Engineer: The target is the lipoic acid-binding regulatory protein from Aeromonadales.

Target sequence: MFMTDSYNKLEKLMEFPCVVGFRVIVDASIVNSLVEVEKAINEVEAGIMQKITDEPRKSSKGNYVSYTIPVKVNKADNLKLLYEKISALPCVKHVI

Starting nanobody, numbered sequentially along its chain: QVQLVESGGGLVQAGGSLRLSCAASGRGFKILVMGWFRQAPGKEREFVAVVTTRNGSTDYAHSVKGRFTISRDNAKNTVYLQMNSLKPEDTAVYYCAVLSQSENGIPLFYWGQGTQVTVSS

Folding the sequences together gives this model.
């Protein structure tokens, strides 16, 4: 599975609950991408998305915008589910 | 908030060396662990190396032991990855990762944006 091995190894480094900064890369042409990302996060567990405090970063050609989205992850299984739900969104190019 | 910036990637011939850097910046956190992961096209992201800031303890993926060395500069909140004897199979985007702790004791885990390493045969 695409991200599974990386997250399994991360469990040895992490203690839960943990705030994880997901790097979410979206198509710059799509409006309201953050609304859709927040909805997906809330589907995993309501109210776990924290306030975004970092400035968005545009790609060198301007086609993509990168957000760092802090999410309170209460257990390791939620980390995997968050990755799956966010990366499945049509507006999301990649989730790091 | 933790911001991570990787640098040092590039194109290198097999047998060559590169040194990656990752600087952690921001306020209101204490860094506990810094590390490197990599992702080759079509493959899962895999662990490469990690170092703790408290006692300098390190760990490495089997595939890089003896060739890669992780180190840190606590004064600069910077971790380095010295990559020697590079092979084409080391080609990947290399991501810095940081486990830190907020002033309130809450663990925080953040990724960098990645730096490309390409090893030609």
């Amino acid at each position: 599975m695409f991200m599974t091995d990386s997250y399994n190894k991360l469990e040895k480094l992490m203690e839960f609950p943990c705030v994880v900064g997901f790097r979410v890369i979206v198509d710059a042409s799509i409006v309201n991408s953050l609304v859709e990302v927040e909805k997906a996060i809330n589907e995993v567990e309501a109210g776990i998305m924290q306030k975004i405090t970092d400035e968005p970063r545009k790609s060198s050609k301007g086609n993509y915008v990168s957000y760092t989205i802090p999410v309170k992850v209460n257990k390791a299984d939620n980390l995997k589910l968050l990755y799956e739900k966010i990366s499945a969104l049509p507006c999301v190019k990649h989730v790091i | 908030q933790v911001q991570l910036v990787e640098s040092g990637g590039g194109l290198v011939q097999a047998g060559g060396s590169l040194r990656l850097s990752c600087a952690a910046s921001g306020r209101g956190f204490k860094i506990l662990v810094m590390g490197w992961f990599r992702q080759a096209p079509g493959k899962e992201r895999e662990f490469v190396a990690v170092v703790t800031t408290r006692n300098g303890s390190t760990d490495y993926a089997h595939s890089v032991k003896g060739r890669f060395t992780i180190s840190r500069d606590n004064a600069k909140n910077t971790v380095y990855l010295q990559m020697n004897s590079l092979k084409p199979e080391d080609t990947a985007v290399y991501y810095c990762a940081v486990l830190s702790q907020s002033e309130n004791g809450i663990p925080l885990f953040y990724w960098g944006q990645g730096t490309q390493v390409t090893v030609s045969s």

Analyst: All the structures and outcomes here are computed predictions, untested by experiment.

Engineer: The first trial is Val50→Pro in the binder's CDR2, where valine rests against target Leu13. Would you expect it to loosen the binder's hold?

Analyst: Yes, the predicted hold loosens, and no reliable binding pose emerges. Proline lacks a backbone NH and may distort the strand.

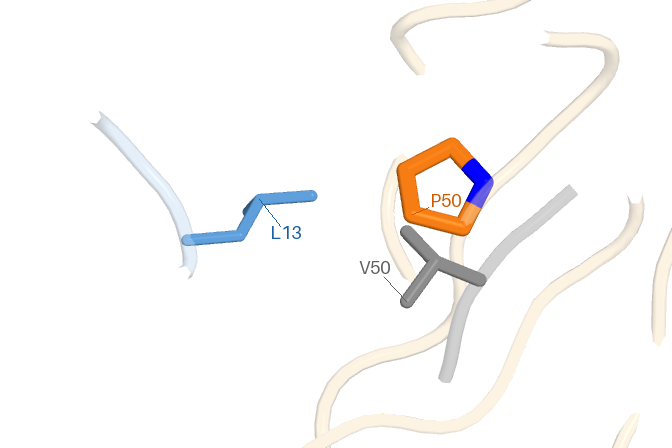
Val50→Pro beside target Leu13, with the old side chain gray, the new one orange and target residues blue. Throughout, dashed lines are the polar contacts of just the one model drawn; the discussion ignores those that don't recur across predictions.

Engineer: Back at the start, take Leu99→Phe, Pro107→Val, Leu108→Pro and Tyr110→Arg in CDR3. Leu99 grazes target Leu13, Met14 and Cys18. Pro107 touches target Cys18 and pairs backbones with Val19, Leu108 covers that valine, and Tyr110 meets target Gly21 and Thr68. Is predicted binding better?

Analyst: No, worse. The binder's placement becomes uncertain, and no single change can be blamed.

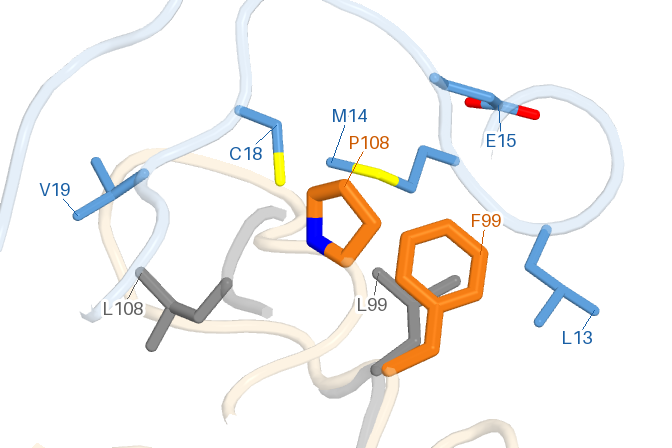
Leu108→Pro and Leu99→Phe, overlaid on the earlier pose near target Leu13, Met14 and Val19.

Engineer: Is modelled binding lost with Leu99→Val alone, at that light contact with target Leu13, Met14 and Cys18?

Analyst: Yes, it declines, leaving no dependable pose. Leucine only just reaches this patch, so valine may be too short.

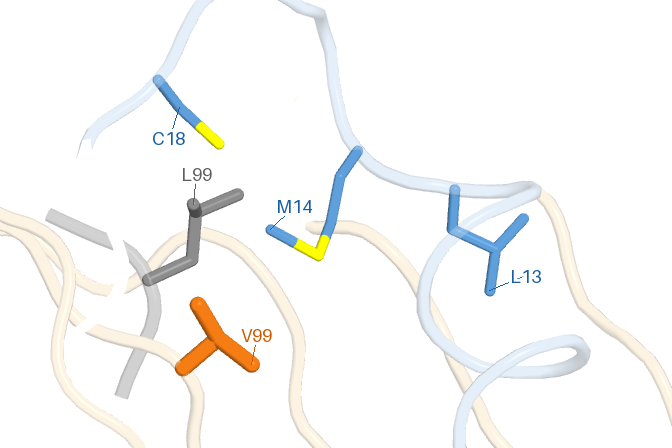
Leu99→Val near target Leu13, Met14 and Cys18.

Engineer: Leu108→Gln replaces a side chain lying against target Val19. Is this variant expected to bind worse?

Analyst: Yes, worse, with no clear placement. A flexible, polar amide probably covers the valine poorly.

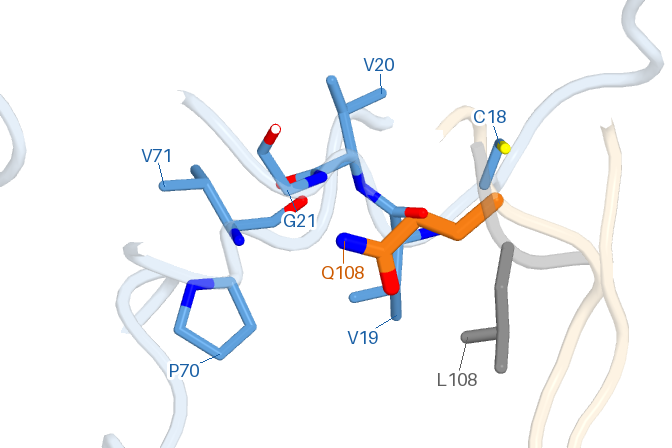
Leu108→Gln, overlaid on the earlier pose near target Cys18, Val19, Val20 and Gly21.

Engineer: Take Leu99→Phe, Ile106→Val, Leu108→His and Phe109→Lys. Leu99 skims the target's Leu13 patch, Ile106 brushes target Val19, and Leu108 rests on it. Phe109 contacts target Leu10 and Met14 and pairs backbones with Val19 and Gly21. Is the set positive, negative or null for predicted affinity?

Analyst: Negative, most likely, and the pose is unresolved. Burying lysine's charge among hydrophobic residues could be costly, though that change isn't isolated.

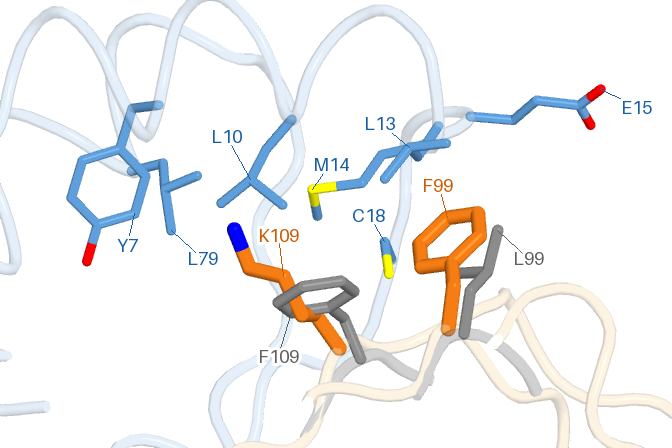
Phe109→Lys and Leu99→Phe, overlaid on the earlier pose near target Leu10, Leu13 and Met14.

Engineer: Val50→Ile and Leu99→Phe alter contacts around target Leu13, Leu108→Gly the one with Val19, and Tyr110→Asn those with Gly21 and Thr68. Together, would you expect a looser hold?

Analyst: Yes, it loosens in the prediction. There is no trustworthy pose to explain why. The start remains the running best.

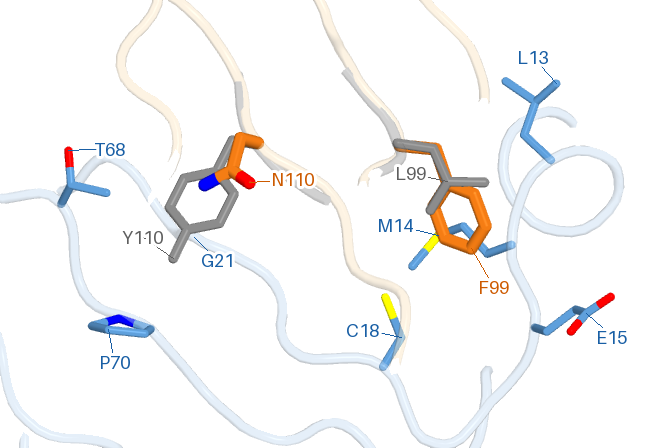
Leu99→Phe and Tyr110→Asn, overlaid on the earlier pose near target Leu13, Met14, Gly21 and Thr68.

Engineer: Now take Gln101→Arg, Ser102→Asp, Leu108→His and Phe109→Leu in CDR3. The first two have no stable target contact, while Leu108 meets target Val19 and Phe109 meets Leu10 and Met14. Is modelled binding better?

Analyst: Yes, far better, making this the running best. Arg101 forms a salt bridge with target Glu15, Asp102 has no steady partner, and His108 still covers Val19. Leu109 keeps phenylalanine's contacts and adds target Val20. Elsewhere, binder Asp59 gains a salt bridge to target Lys9. Charge pairing and a closer hydrophobic fit plausibly help, but this trial can't divide the credit.

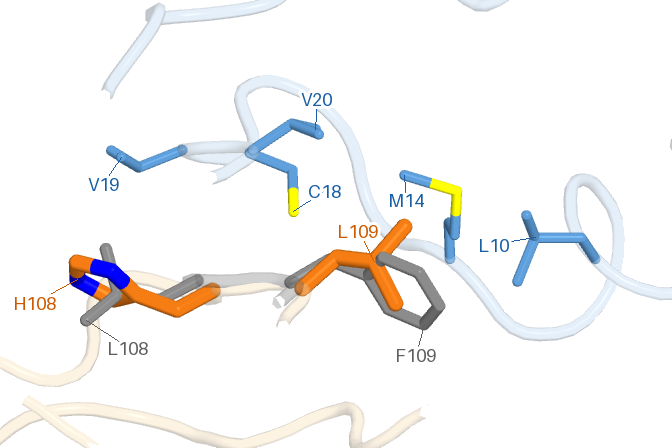
Phe109→Leu and Leu108→His with target Leu10, Met14, Cys18, Val19 and Val20.

Engineer: On that design, CDR1's Val33 only brushes target Leu13. Is predicted binding lost with Val33→Ile?

Analyst: No, it's gained, and the change carries forward. Ile33 sits against Leu13, its extra carbon probably closing a small gap.

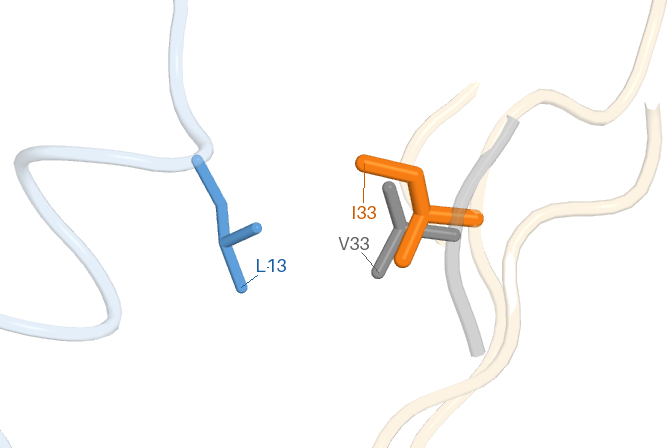
Val33→Ile beside target Leu13.

Engineer: Next come Ile33→Tyr, Arg101→Val, His108→Met and Leu109→Tyr. The old residues meet target Leu13, Glu15, Val19 and the Leu10, Met14 and Val20 cluster, respectively. Is the variant expected to bind worse?

Analyst: Yes, far worse, with no settled pose. Valine can't form the salt bridge, and the tyrosines may crowd the interface.

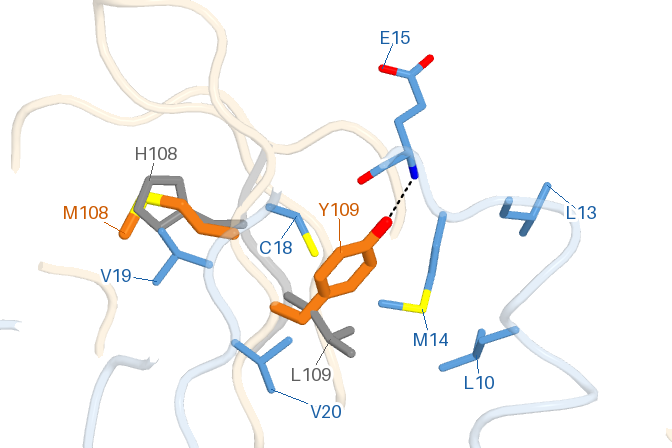
Leu109→Tyr and His108→Met near target Leu10, Met14, Val19 and Val20.

Engineer: Rate Arg101→Leu alone, at the salt bridge to target Glu15, as positive, negative or null for predicted affinity.

Analyst: Strongly negative, most likely. The binder has no reliable placement. This isolated change suggests that arginine's charge and reach matter here.

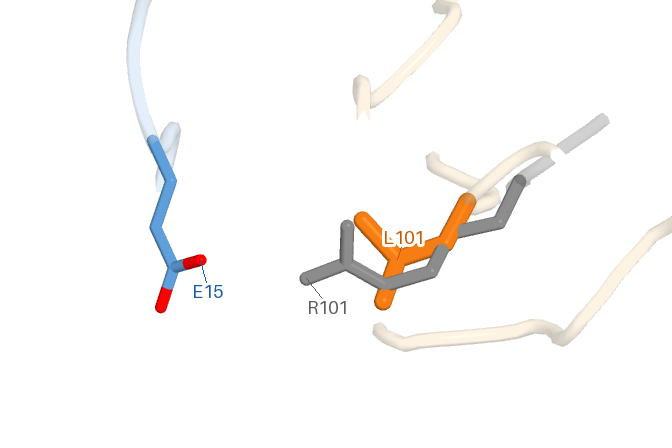
Arg101→Leu near target Glu15.

Engineer: CDR1's Leu32 has no lasting target contact. Would you expect Leu32→Thr to loosen the hold?

Analyst: No, the predicted hold tightens, and Thr32 joins the running best. It makes no steady contact either, so the contacts don't explain the gain.

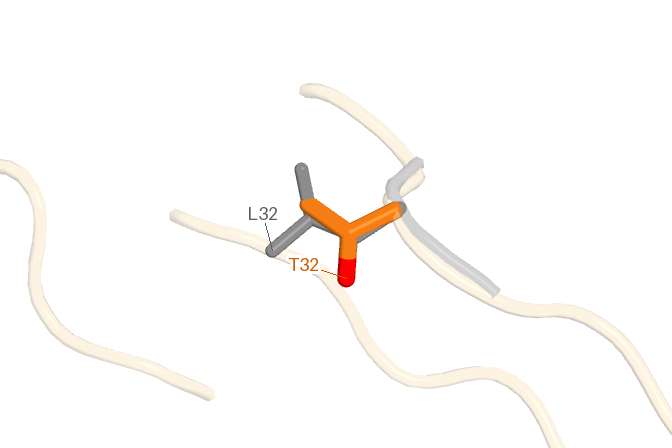
Leu32→Thr, with no target residue close enough to draw.

Engineer: Consider Ile31→Pro, Thr52→Val, Leu99→Ile and Tyr110→Thr, spanning all three CDRs. Of these, only Leu99 steadily touches the target in the running best, at Leu13. Is computed binding better?

Analyst: Yes, better, and all four carry forward. Ile99 meets both target Leu13 and Met14, while the others remain without stable contacts. Isoleucine's branching may suit that patch, though its contribution isn't isolated.

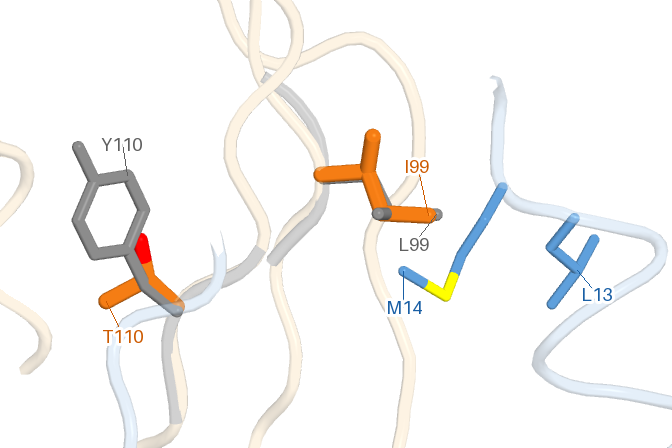
Leu99→Ile and Tyr110→Thr with target Leu13 and Met14.

Engineer: Take Ile33→Leu, Asp59→Asn, Arg101→Gly and Leu109→Ile. Ile33 touches target Leu13, Asp59 and Arg101 pair with target Lys9 and Glu15, and Leu109 meets the hydrophobic cluster. Is predicted binding lost?

Analyst: Yes, it declines sharply, and the pose becomes uncertain. Removing the binder's charge from both salt bridges is a likely cause.

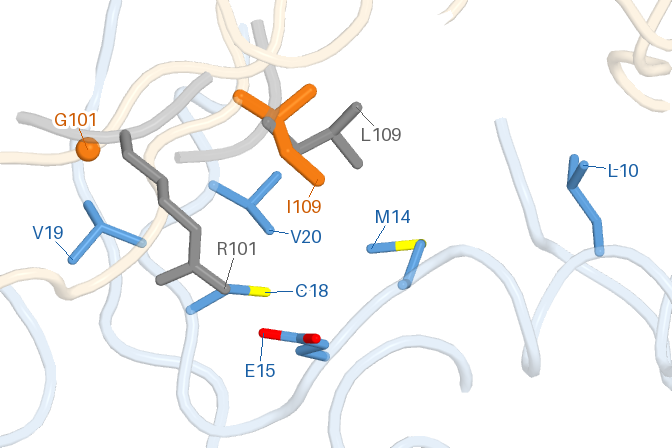
Leu109→Ile and Arg101→Gly near target Leu10, Met14, Glu15 and Val20.

Engineer: Ile33→Ser, Asp59→Asn, Arg101→Phe and His108→Asn replace partners of target Leu13, Lys9, Glu15 and Val19, respectively. Is this variant expected to bind worse?

Analyst: Yes, far worse, and in a different pose. Ser33 touches target Leu13 and hydrogen-bonds to its backbone, Phe101 meets target Met14, Asn108 grazes target Leu10, and Asn59 has no steady partner. These contacts apparently can't replace the salt bridges and earlier packing.

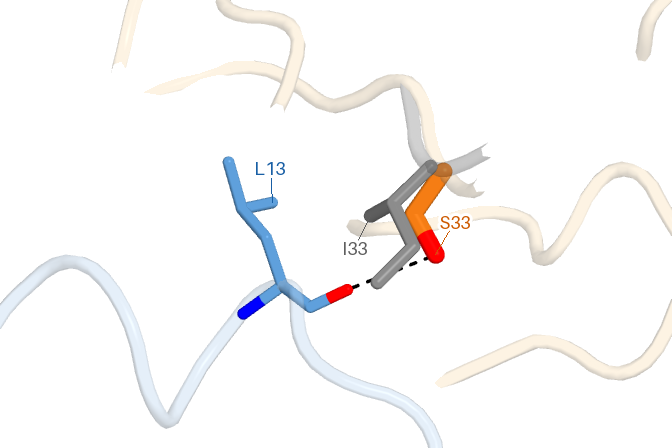
Ile33→Ser beside target Leu13, with the old binder overlaid on the new pose.

Engineer: Take Ile33→Gly, Asp59→Ser, Ile99→Tyr and Pro107→Ala. Both isoleucines touch target Leu13, Ile99 also meets Met14, and Asp59 pairs with target Lys9. Pro107 lies along target Glu15, Cys18 and Val19. Positive, negative or null for modelled affinity?

Analyst: Strongly negative, most likely, with a shifted pose. Tyr99 contacts target Leu10, Leu13, Met14 and Val20 and hydrogen-bonds to Tyr83. Gly33 pairs backbones with target Leu13, and Ala107 with Val19 and Gly21, while Ser59 merely brushes target Lys12. Tyrosine's bulk may displace the binder, and losing the Lys9 bridge probably adds to the cost.

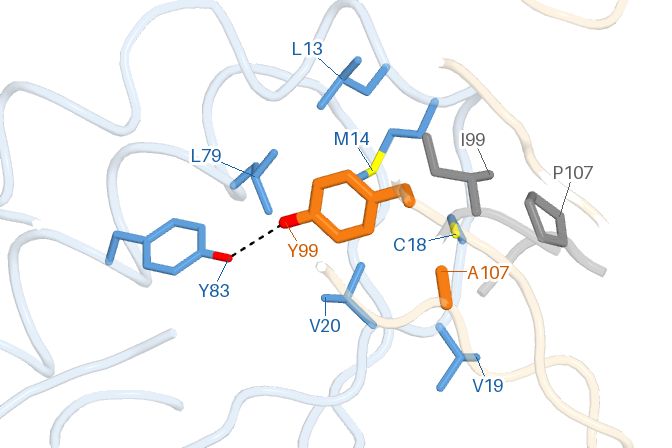
Ile99→Tyr and Pro107→Ala near target Leu13, Met14, Val19, Val20 and Tyr83.

Engineer: What about Arg101→Glu, Pro107→Leu, Leu109→Phe and Thr110→Tyr? Arg101 pairs with target Glu15, Pro107 and Leu109 bond to the target's Val19 strand, and Thr110 has no stable contact. Would you expect a looser hold?

Analyst: Yes, the predicted hold loosens greatly, and the pose moves. Glu101 has no steady partner, possibly because target Glu15 repels it. Leu107 bonds to the strand, but Phe109 loses its backbone bonds while touching target Tyr7, Met14 and Val20. Tyr110 only skims target Arg23.

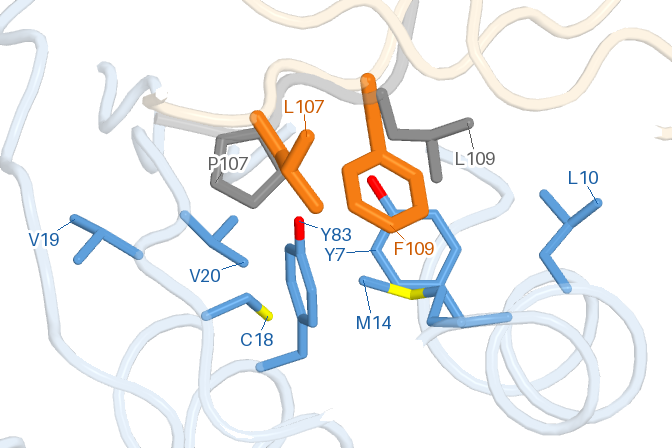
Leu109→Phe and Pro107→Leu near target Tyr7, Met14, Cys18 and Val20, with the old binder overlaid on the new pose.

Engineer: Which design is best overall?

Analyst: The one carrying Ile31→Pro, Leu32→Thr, Val33→Ile, Thr52→Val, Leu99→Ile, Gln101→Arg, Ser102→Asp, Leu108→His, Phe109→Leu and Tyr110→Thr. It is predicted to bind far better than the start, with a confidently modelled interface.

Its sequence: QVQLVESGGGLVQAGGSLRLSCAASGRGFKPTIMGWFRQAPGKEREFVAVVVTRNGSTDYAHSVKGRFTISRDNAKNTVYLQMNSLKPEDTAVYYCAVISRDENGIPHLTWGQGTQVTVSS

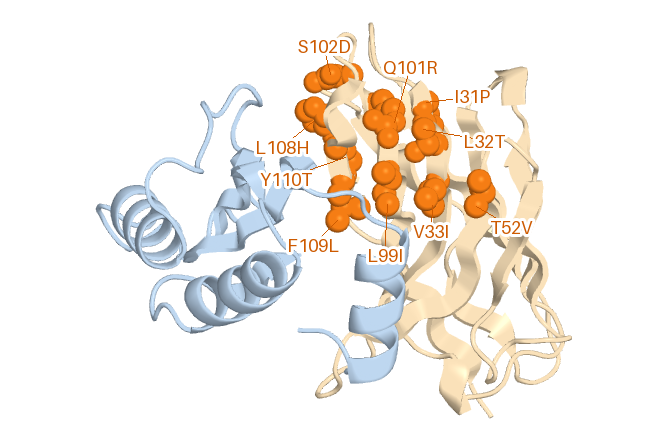
The final complex, with the target pale blue, the binder pale orange and side chains that differ from the start as orange spheres.

Engineer: What does this target want from a binder?

Analyst: The predictions favor a hydrophobic center flanked by salt bridges. Binder Ile33, Val50 and Ile99 gather around target Leu13, and Leu109 fits against target Leu10, Met14 and Val20. Binder Pro107 and Leu109 pair backbones with the target strand, whose Val19 is covered by leucine or histidine at binder position 108.

Binder Arg101 opposite target Glu15 is the best-supported charge pair. Asp59 opposite Lys9 also looks useful, though it is never changed alone. The binder's framework residues Phe37, Glu44, Arg45, Phe47, Tyr95 and Trp111 contact the target's terminal regions, but no trial varies them.

The predictions favor medium-sized aliphatic side chains at binder positions 33, 99 and 109. They argue against proline at 50, valine at 99, glutamine at 108 and losing arginine at 101. Aromatics at 99 and lysine or tyrosine at 109 also look unfavorable, though that evidence comes only from combined changes.